Mutating a nanobody against a YopX domain protein

The starting design is a 117-residue nanobody (VHH) set against a YopX domain-containing protein from Lachnospiraceae, with all three CDRs at the interface. The structures and the effects of the mutations are computer predictions, not measurements. Residues are numbered sequentially along each chain, with no antibody scheme.

Target: MRIRGFNEKKQEWVIIEITDGGAMVGLENWYDIASCSVGVSTEKADMRGKEVFQGDIILSYSTDIEMEIKYGCYQSYCPEDKCVMNNIGFYAVGETLKDMPIGPLDEYAIVIANTYGK

Starting nanobody: QVQLQESGGGLVQAGGSLRLSCAASGSNFINLNFGWYRQAPGKQRELVAVITNRYIVYADSVKGRFTISRDNAKNTVYLQMDSLRPEDTAVYYCNARDRNRPGAHYWGQGTQVTVSS

Structure prediction before any mutation:
């Protein structure tokens, strides 16, 4: 699991990684982090190969719609079960009101910004 | 249905320039988003540049050297490639996505670019 945060003193993004064994890598750089900048990696890349994090703003190459990548509870419709399902995970939110799963980000997504602005 | 035809590839010395063209036919050009991709032998196809109504985006490896543009009157998209390097050697493909036809995507046949040192 990879987590980013913005170091306000150095004016740079830092990443920590929690390994499968539970060890934390990069913790020595995790100081003066703006709390509103913190985001968990989707562990997926966009169309350019850029790693995509919670809080990123992506452009859909297919639809030209901007969306924010979020993590949490969202609703989706399952046609096979004919019901609305509650899901926990990464999802995308756009100018439309309907939340959606992120899917294969490397097929359509281009990171253009993030909610922190740096 | 959209048809894409690339042209302008060839052999060039490192530091040189080429301009690729992608002529589009068979649909409403202004509703298309365009991308240039490239594939070197033995490698996965990678994004080079994208042009939409709102954004132009480049791969980091080509930013500052390549310029994507479109001419709506000629239904053509261009990739101006300057300061070429041997690692830019690949087959370059034009891709289009129709914003009004979900799931539709179109590929050209590709044009070879070879950069000699």
């Amino acid at each position: 699991m990879r987590i980013r945060g913005f170091n306000e003193k150095k004016q740079e993004w830092v990443i920590i990684e929690i390994t499968d064994g539970g060890a934390m890598v990069g913790l020595e750089n995790w100081y003066d982090i703006a709390s509103c900048s913190v985001g968990v990696s989707t562990e997926k890349a966009d169309m350019r190969g850029k790693e995509v994090f919670q809080g990123d703003i992506i452009l859909s190459y297919s639809t030209d719609i901007e969306m924010e990548i979020k993590y949490g509870c969202y609703q989706s419709y399952c046609p096979e079960d004919k019901c609305v399902m509650n899901n926990i995970g990464f999802y995308a939110v756009g100018e439309t009101l309907k939340d959606m799963p992120i899917g294969p980000l490397d097929e359509y997504a281009i990171v253009i910004a993030n909610t922190y602005g740096k | 249905q959209v048809q894409l035809q690339e042209s302008g590839g060839g052999l060039v010395q490192a530091g040189g320039s080429l301009r690729l063209s992608c002529a589009a036919s068979g649909s409403n050009f202004i509703n298309l988003n365009f991308g240039w991709y490239r594939q070197a032998p033995g490698k996965q196809r990678e994004l080079v540049a994208v042009i939409t109504n709102r954004y132009i985006v480049y791969a980091d490896s080509v930013k500052g050297r390549f310029t994507i543009s479109r001419d709506n009157a000629k239904n053509t998209v261009y990739l101006q490639m300057d300061s070429l390097r041997p690692e830019d050697t690949a087959v370059y493909y034009c891709n289009a996505r129709d914003r009004n036809r979900p799931g539709a995507h179109y590929w050209g046949q590709g044009t070879q670019v070879t950069v000699s040192s």

The nanobody's N33, G35, V50, N95 and R97 gather around target Y61, which sits in a loop. In CDR2, T52, R54 and Y55 face target D64 and E66, while V57 and Y58 lie by target R48. R99 in CDR3 meets target T63 and D64, and framework L47 rests on target M47. Every mutation below is in the nanobody.

1. T52→S changes a CDR2 threonine that hydrogen bonds to target D64. Predicted affinity falls sharply, and the model cannot place the nanobody reliably. Serine keeps the hydroxyl, so the missing methyl group probably matters for filling space or orienting the side chain.

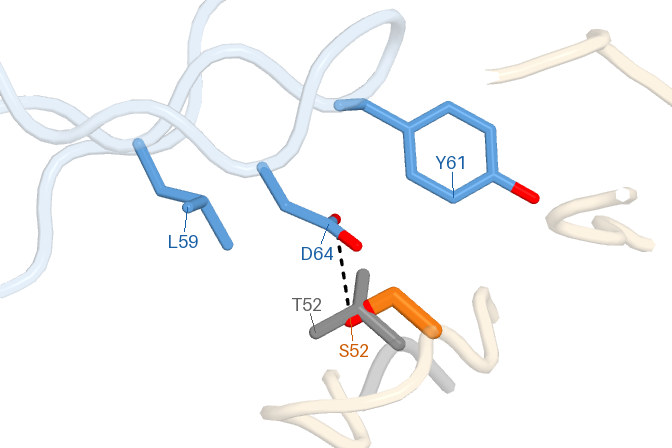
T52→S near target L59, Y61 and D64, with the old side chain gray, the new one orange and the target blue. Each close-up shows one of several predicted models, with close polar atoms joined by dashes; some don't hold up in repeat predictions, and the text doesn't count them.

2. N95→W replaces a CDR3 asparagine that hydrogen bonds to target Y61 through both backbone and side chain. The predicted effect is strongly negative, with no dependable binding arrangement. Tryptophan probably crowds the tyrosine and cannot reproduce the amide's bond.

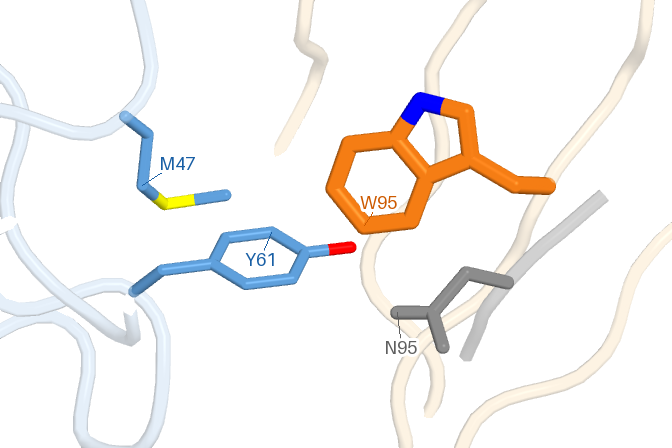
N95→W beside target M47 and Y61.

3. T52→I removes the hydroxyl that bonds to target D64. Predicted affinity rises, making this the best design so far. I52 nestles against target L59, Y61 and D64, while N33 gains a hydrogen bond and R99 a salt bridge to that aspartate. R54 loses its salt bridge to target E66, and Y55 its packing there. The site seems to favor hydrophobic filling, with neighbors meeting the aspartate's polar needs.

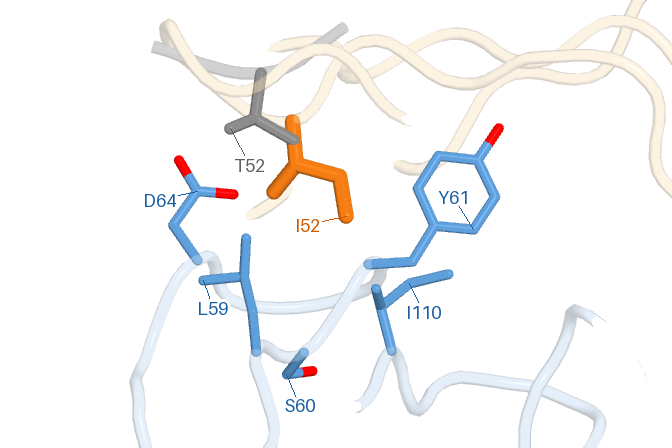
T52→I among target L59, S60, Y61, D64 and I110.

4. V50→W enlarges a CDR2 valine lying against target Y61 and I110. This is expected to hurt badly, and no convincing complex emerges. The indole is likely too large for the gap.

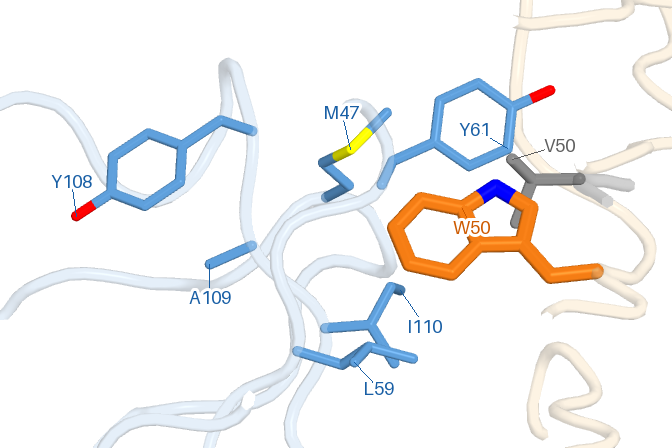
V50→W with target M47, Y61 and I110 among the residues drawn.

5. N33→Y alters a CDR1 residue that rests against target Y61 and hydrogen bonds to its backbone and to target D64. By the model, the nanobody is much less likely to bind, and its placement becomes uncertain. A rigid ring probably cannot bridge those partners as the small amide does.

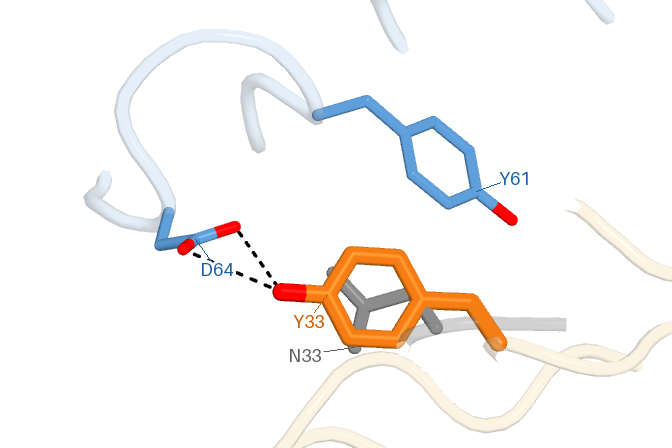
N33→Y near target Y61 and D64.

6. V50→I adds one carbon to the valine touching target Y61 and I110. The mutation is predicted to be deleterious. Isoleucine keeps those contacts and also reaches target M47, so the contacts alone do not explain the loss. As with tryptophan, the space may simply be too tight.

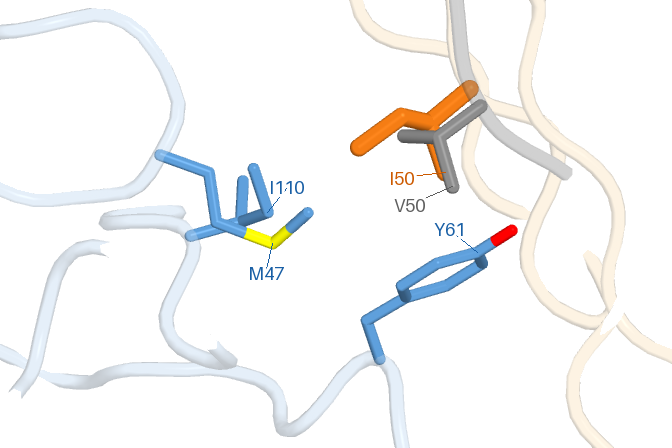
V50→I beside target M47, Y61 and I110.

7. I51→L, Y58→R and R99→K come together. In CDR2, I51 has no steady target contact and Y58 only grazes target R48, while R99 forms a salt bridge with target D64. Predicted affinity falls. K99 keeps the bridge and the other contacts hardly change. R58 might be repelled by target R48, but no single mutation can be blamed.

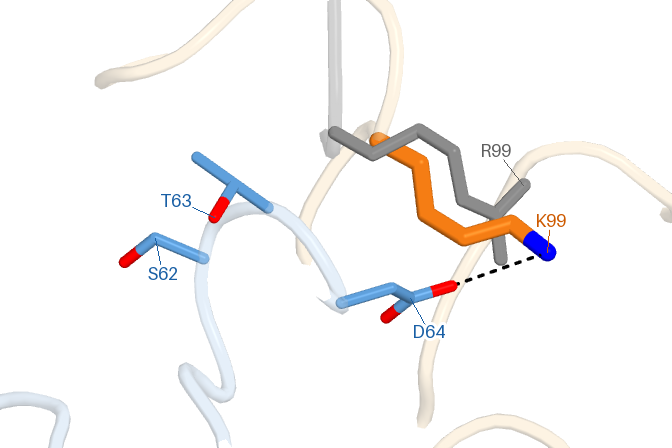
R99→K near target S62, T63 and D64.

8. G35→E adds a side chain to a CDR1 glycine whose backbone hydrogen bonds to target Y61. The predicted effect is severely negative, and the model finds no trustworthy fit. Glutamate probably forces bulk and charge into the space around the tyrosine.

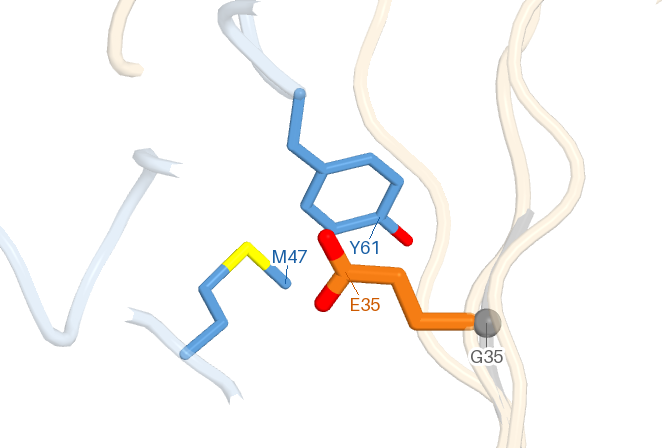
G35→E laid onto the earlier design's pose, near target M47 and Y61.

9. Y55→R swaps a CDR2 tyrosine that leans on target L59 and hydrogen bonds to target E66. It is predicted to be beneficial and joins I52 in the best design so far. Arginine keeps the leucine contact and forms a salt bridge with the glutamate. Its long stem and charged tip seem well matched to these neighboring nonpolar and acidic strand residues.

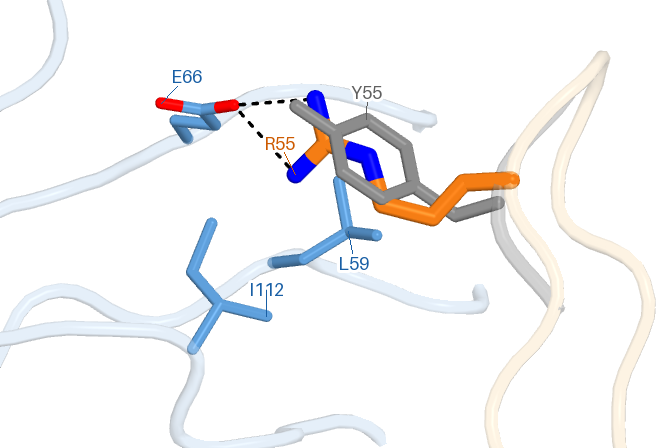
Y55→R with target L59, E66 and I112.

10. N33→W, I52→W and N95→L change three residues touching target Y61, of which N33 and I52 also meet target D64. Predicted affinity drops steeply, with no reliable docking. Crowding and the loss of both amides are plausible causes, though their shares cannot be separated.

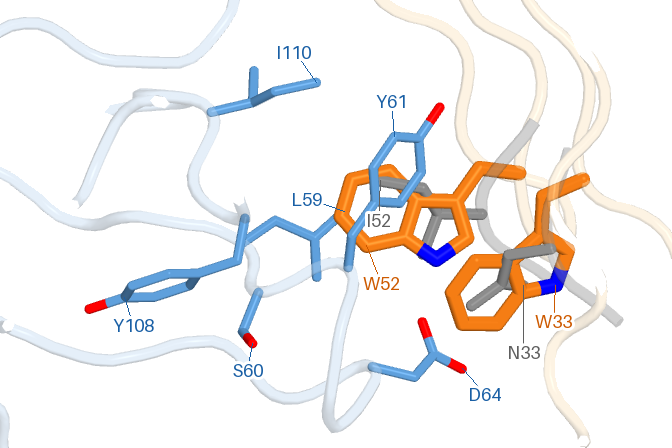
I52→W and N33→W near target residues including L59, Y61 and D64.

11. R54→K, V57→S and H105→D are combined. R54 in CDR2 and H105 in CDR3 have no steady target contact at this point, while V57 lies against target R48 and I110. The set is expected to help, and all three mutations enter the best design so far. K54 and D105 make no steady contact either, S57 only brushes the valine's former partners, and R97 gains packing against target S62. These contacts do not clearly explain the gain or assign it to one mutation.

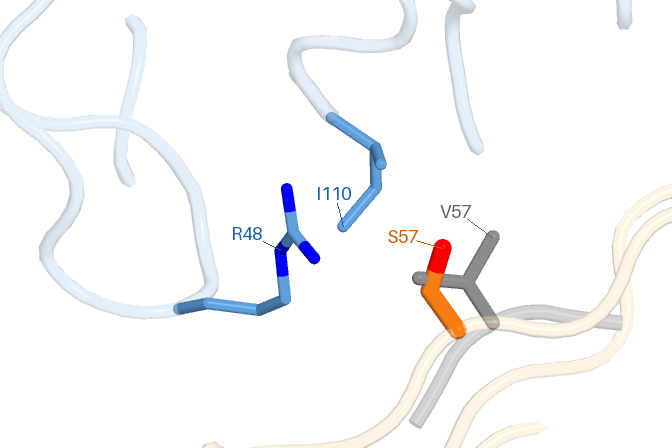
V57→S near target R48 and I110.

12. I52→T, Y58→P and R97→Q come next. I52 contacts target L59, S60, Y61 and D64, and Y58 skims target R48. R97 lies along target Y61 and S62, hydrogen bonding to the serine and to the backbone of target E107. The model makes binding far less likely. T52 bonds to target D64 again but gives up the wider packing, and N33 loses its bond to that aspartate. Q97 loses the arginine's hydrogen bonds. New bonds from P58 to target R48 and from K54 to target D64 apparently do not compensate. Design 3 suggests that reverting position 52 is part of the cost.

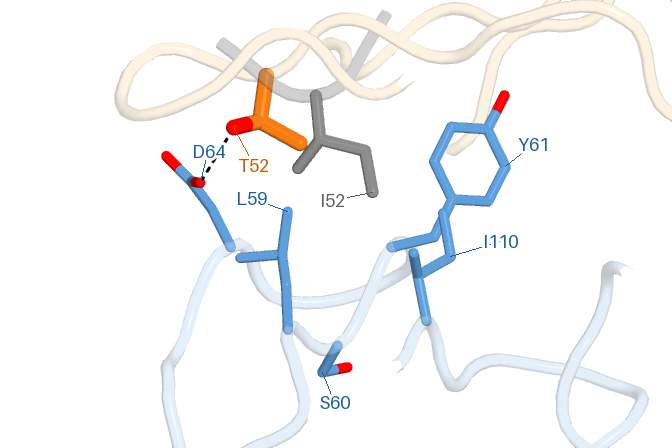
I52→T among target L59, S60, Y61, D64 and I110.

13. V50→W returns on the current background, where the valine still touches target Y61 and I110. Predicted affinity again falls a long way, leaving the pose unresolved. The intervening mutations, including the smaller S57, do not seem to have made room.

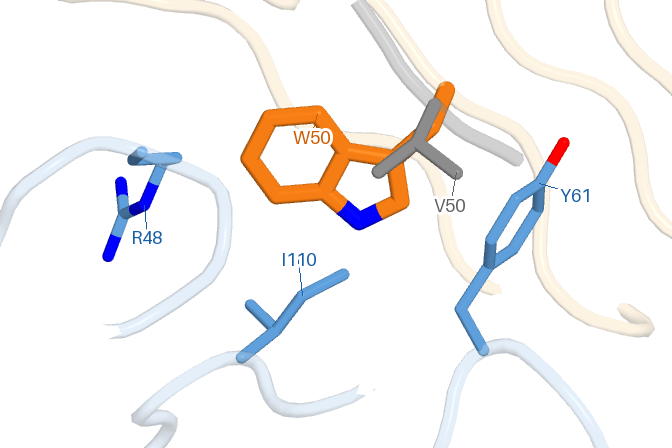
V50→W near target R48, Y61 and I110.

14. G35→T puts a small branched side chain where the backbone bonds to target Y61. The predicted effect is negative, though milder than with glutamate. T35 keeps that bond and adds its own hydrogen bond and packing with the tyrosine, but N95 loses its packing there. Even a modest side chain may disturb how the ring is seated.

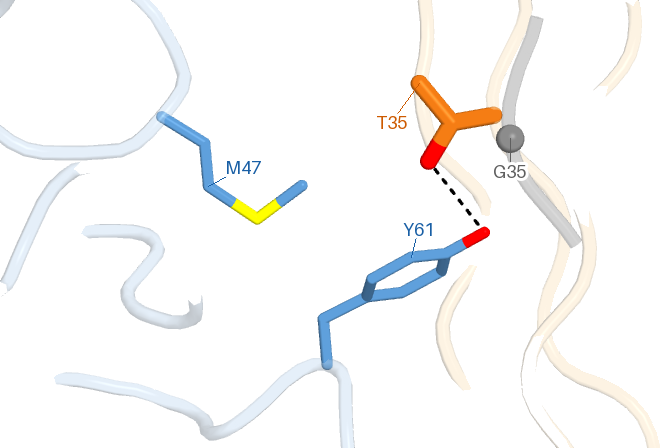
G35→T beside target M47 and Y61.

15. R97→G removes the CDR3 side chain that lies along target Y61 and bonds to target S62 and the backbone of target E107. This is predicted to be highly deleterious, and the model settles on no clear complex. The arginine likely anchors CDR3, and glycine may also loosen the loop.

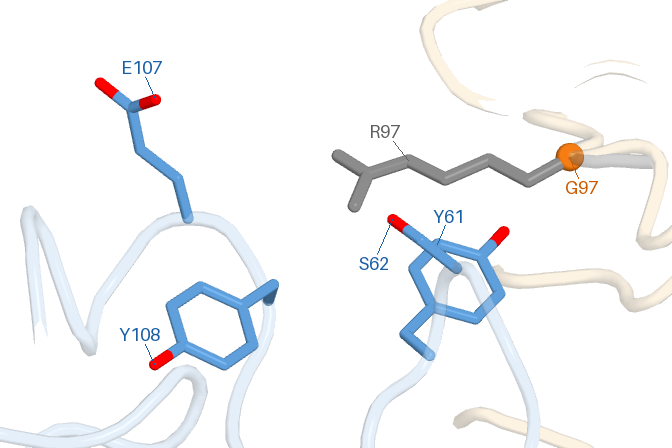
R97→G laid onto the earlier design's pose, with target Y61, S62, E107 and Y108.

16. F34→Y, Y58→D and P102→N alter residues in CDR1, CDR2 and CDR3 that lightly touch target Y61, R48 and T63, respectively. Together they are expected to hurt. Y34 and D58 remain marginal, with no salt bridge to target R48, and N102 has no steady contact. N95 loses its packing against target Y61, but the cause of the decline is unclear.

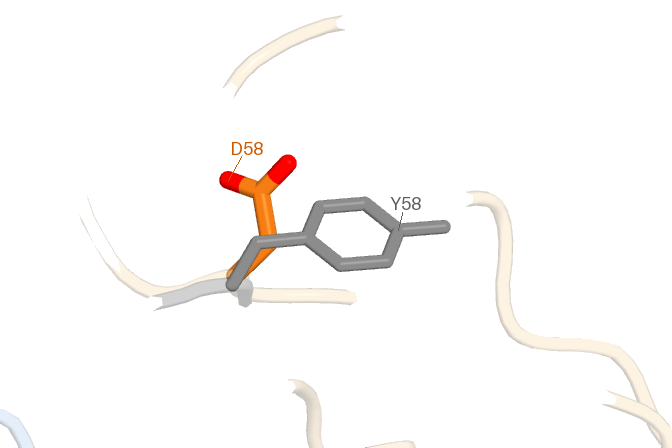
Y58→D, with no target residue close enough to be drawn.

17. S57→I enlarges the serine at the fringe of target R48 and I110. It is predicted to be neutral, so S57 stays. Isoleucine sits against both residues and the Y58 backbone bonds to target R48, but V50 loses contact with target I110. The gains and the loss may cancel.

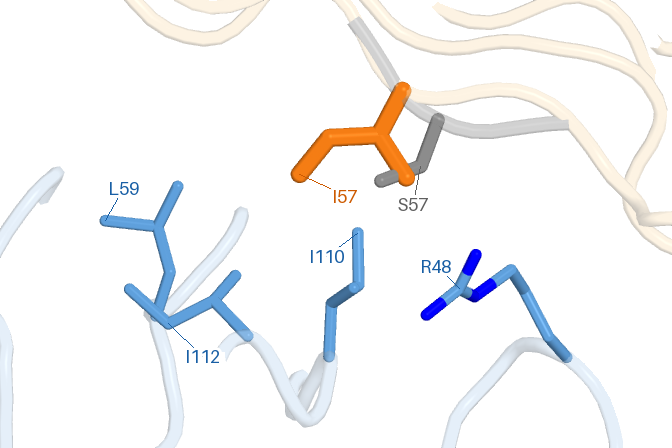
S57→I near target R48, L59, I110 and I112.

18. F34→V shrinks a CDR1 residue in only faint contact with target Y61. Predicted affinity is about unchanged, and F34 is kept. Valine's contact is equally faint, which suggests this side chain contributes little to the interface.

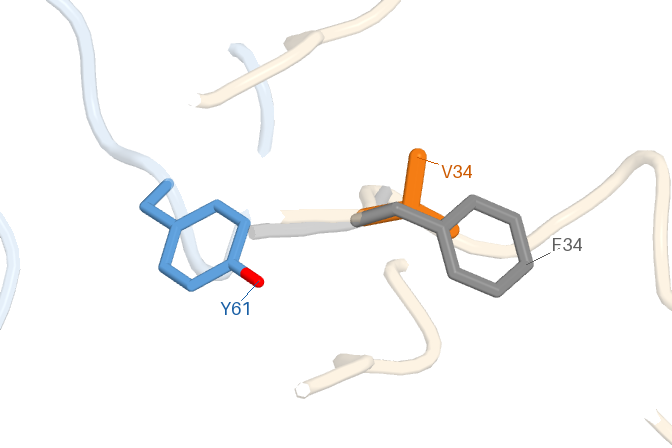
F34→V near target Y61.

19. N33→R replaces the amide linking the backbone of target Y61 to target D64. Predicted affinity falls heavily. R33 bonds to the backbones of target Y61 and S62 and forms a salt bridge with target D64, but R99 loses its own bridge and packing there. The arginines probably compete for the aspartate, and, as with tyrosine, extra bulk may fit poorly.

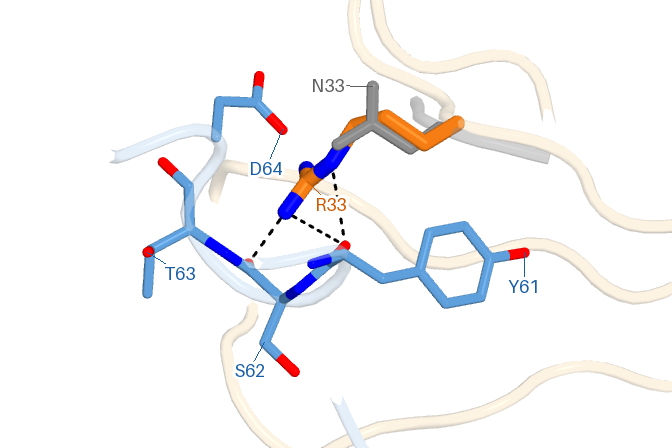
N33→R with target Y61, S62, T63 and D64.

The best design overall is design 11, carrying T52→I, R54→K, Y55→R, V57→S and H105→D. Its interface is modelled with confidence, and its predicted affinity is far above the start's.

Final nanobody: QVQLQESGGGLVQAGGSLRLSCAASGSNFINLNFGWYRQAPGKQRELVAVIINKRISYADSVKGRFTISRDNAKNTVYLQMDSLRPEDTAVYYCNARDRNRPGADYWGQGTQVTVSS

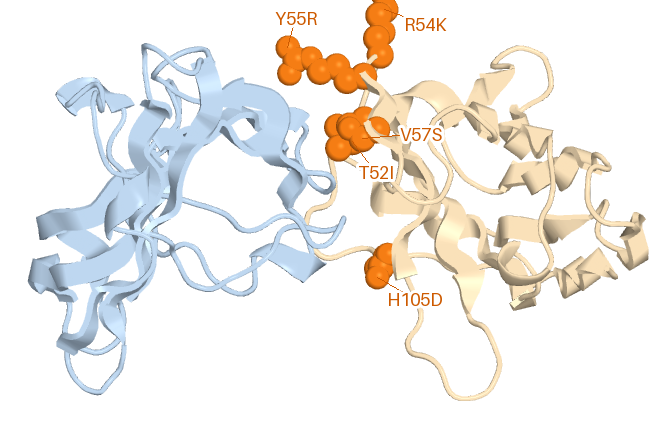
The final complex, with the target pale blue, the nanobody pale orange and the side chains that differ from the start as orange spheres.

The predictions favor a close fit around target Y61. On the nanobody, that means glycine at 35, valine at 50, and small, hydrogen-bonding asparagines at 33 and 95. Position 52 does best with isoleucine, a medium hydrophobic side chain that reaches target L59 and Y61. Around this core, the favored design has R55 pairing with target E66, R99 with target D64, and R97 bonding to target S62 and the backbone of target E107. Positions 34 and 57 look more tolerant.

The predictions argue against adding bulk at 33, 35, 50 or 95, shrinking 52, stripping away the side chain at 97, or giving R99 a rival for target D64. Extra contacts are not enough for this target: several designs gain them and still lose predicted affinity, often while a neighboring residue gives up its own.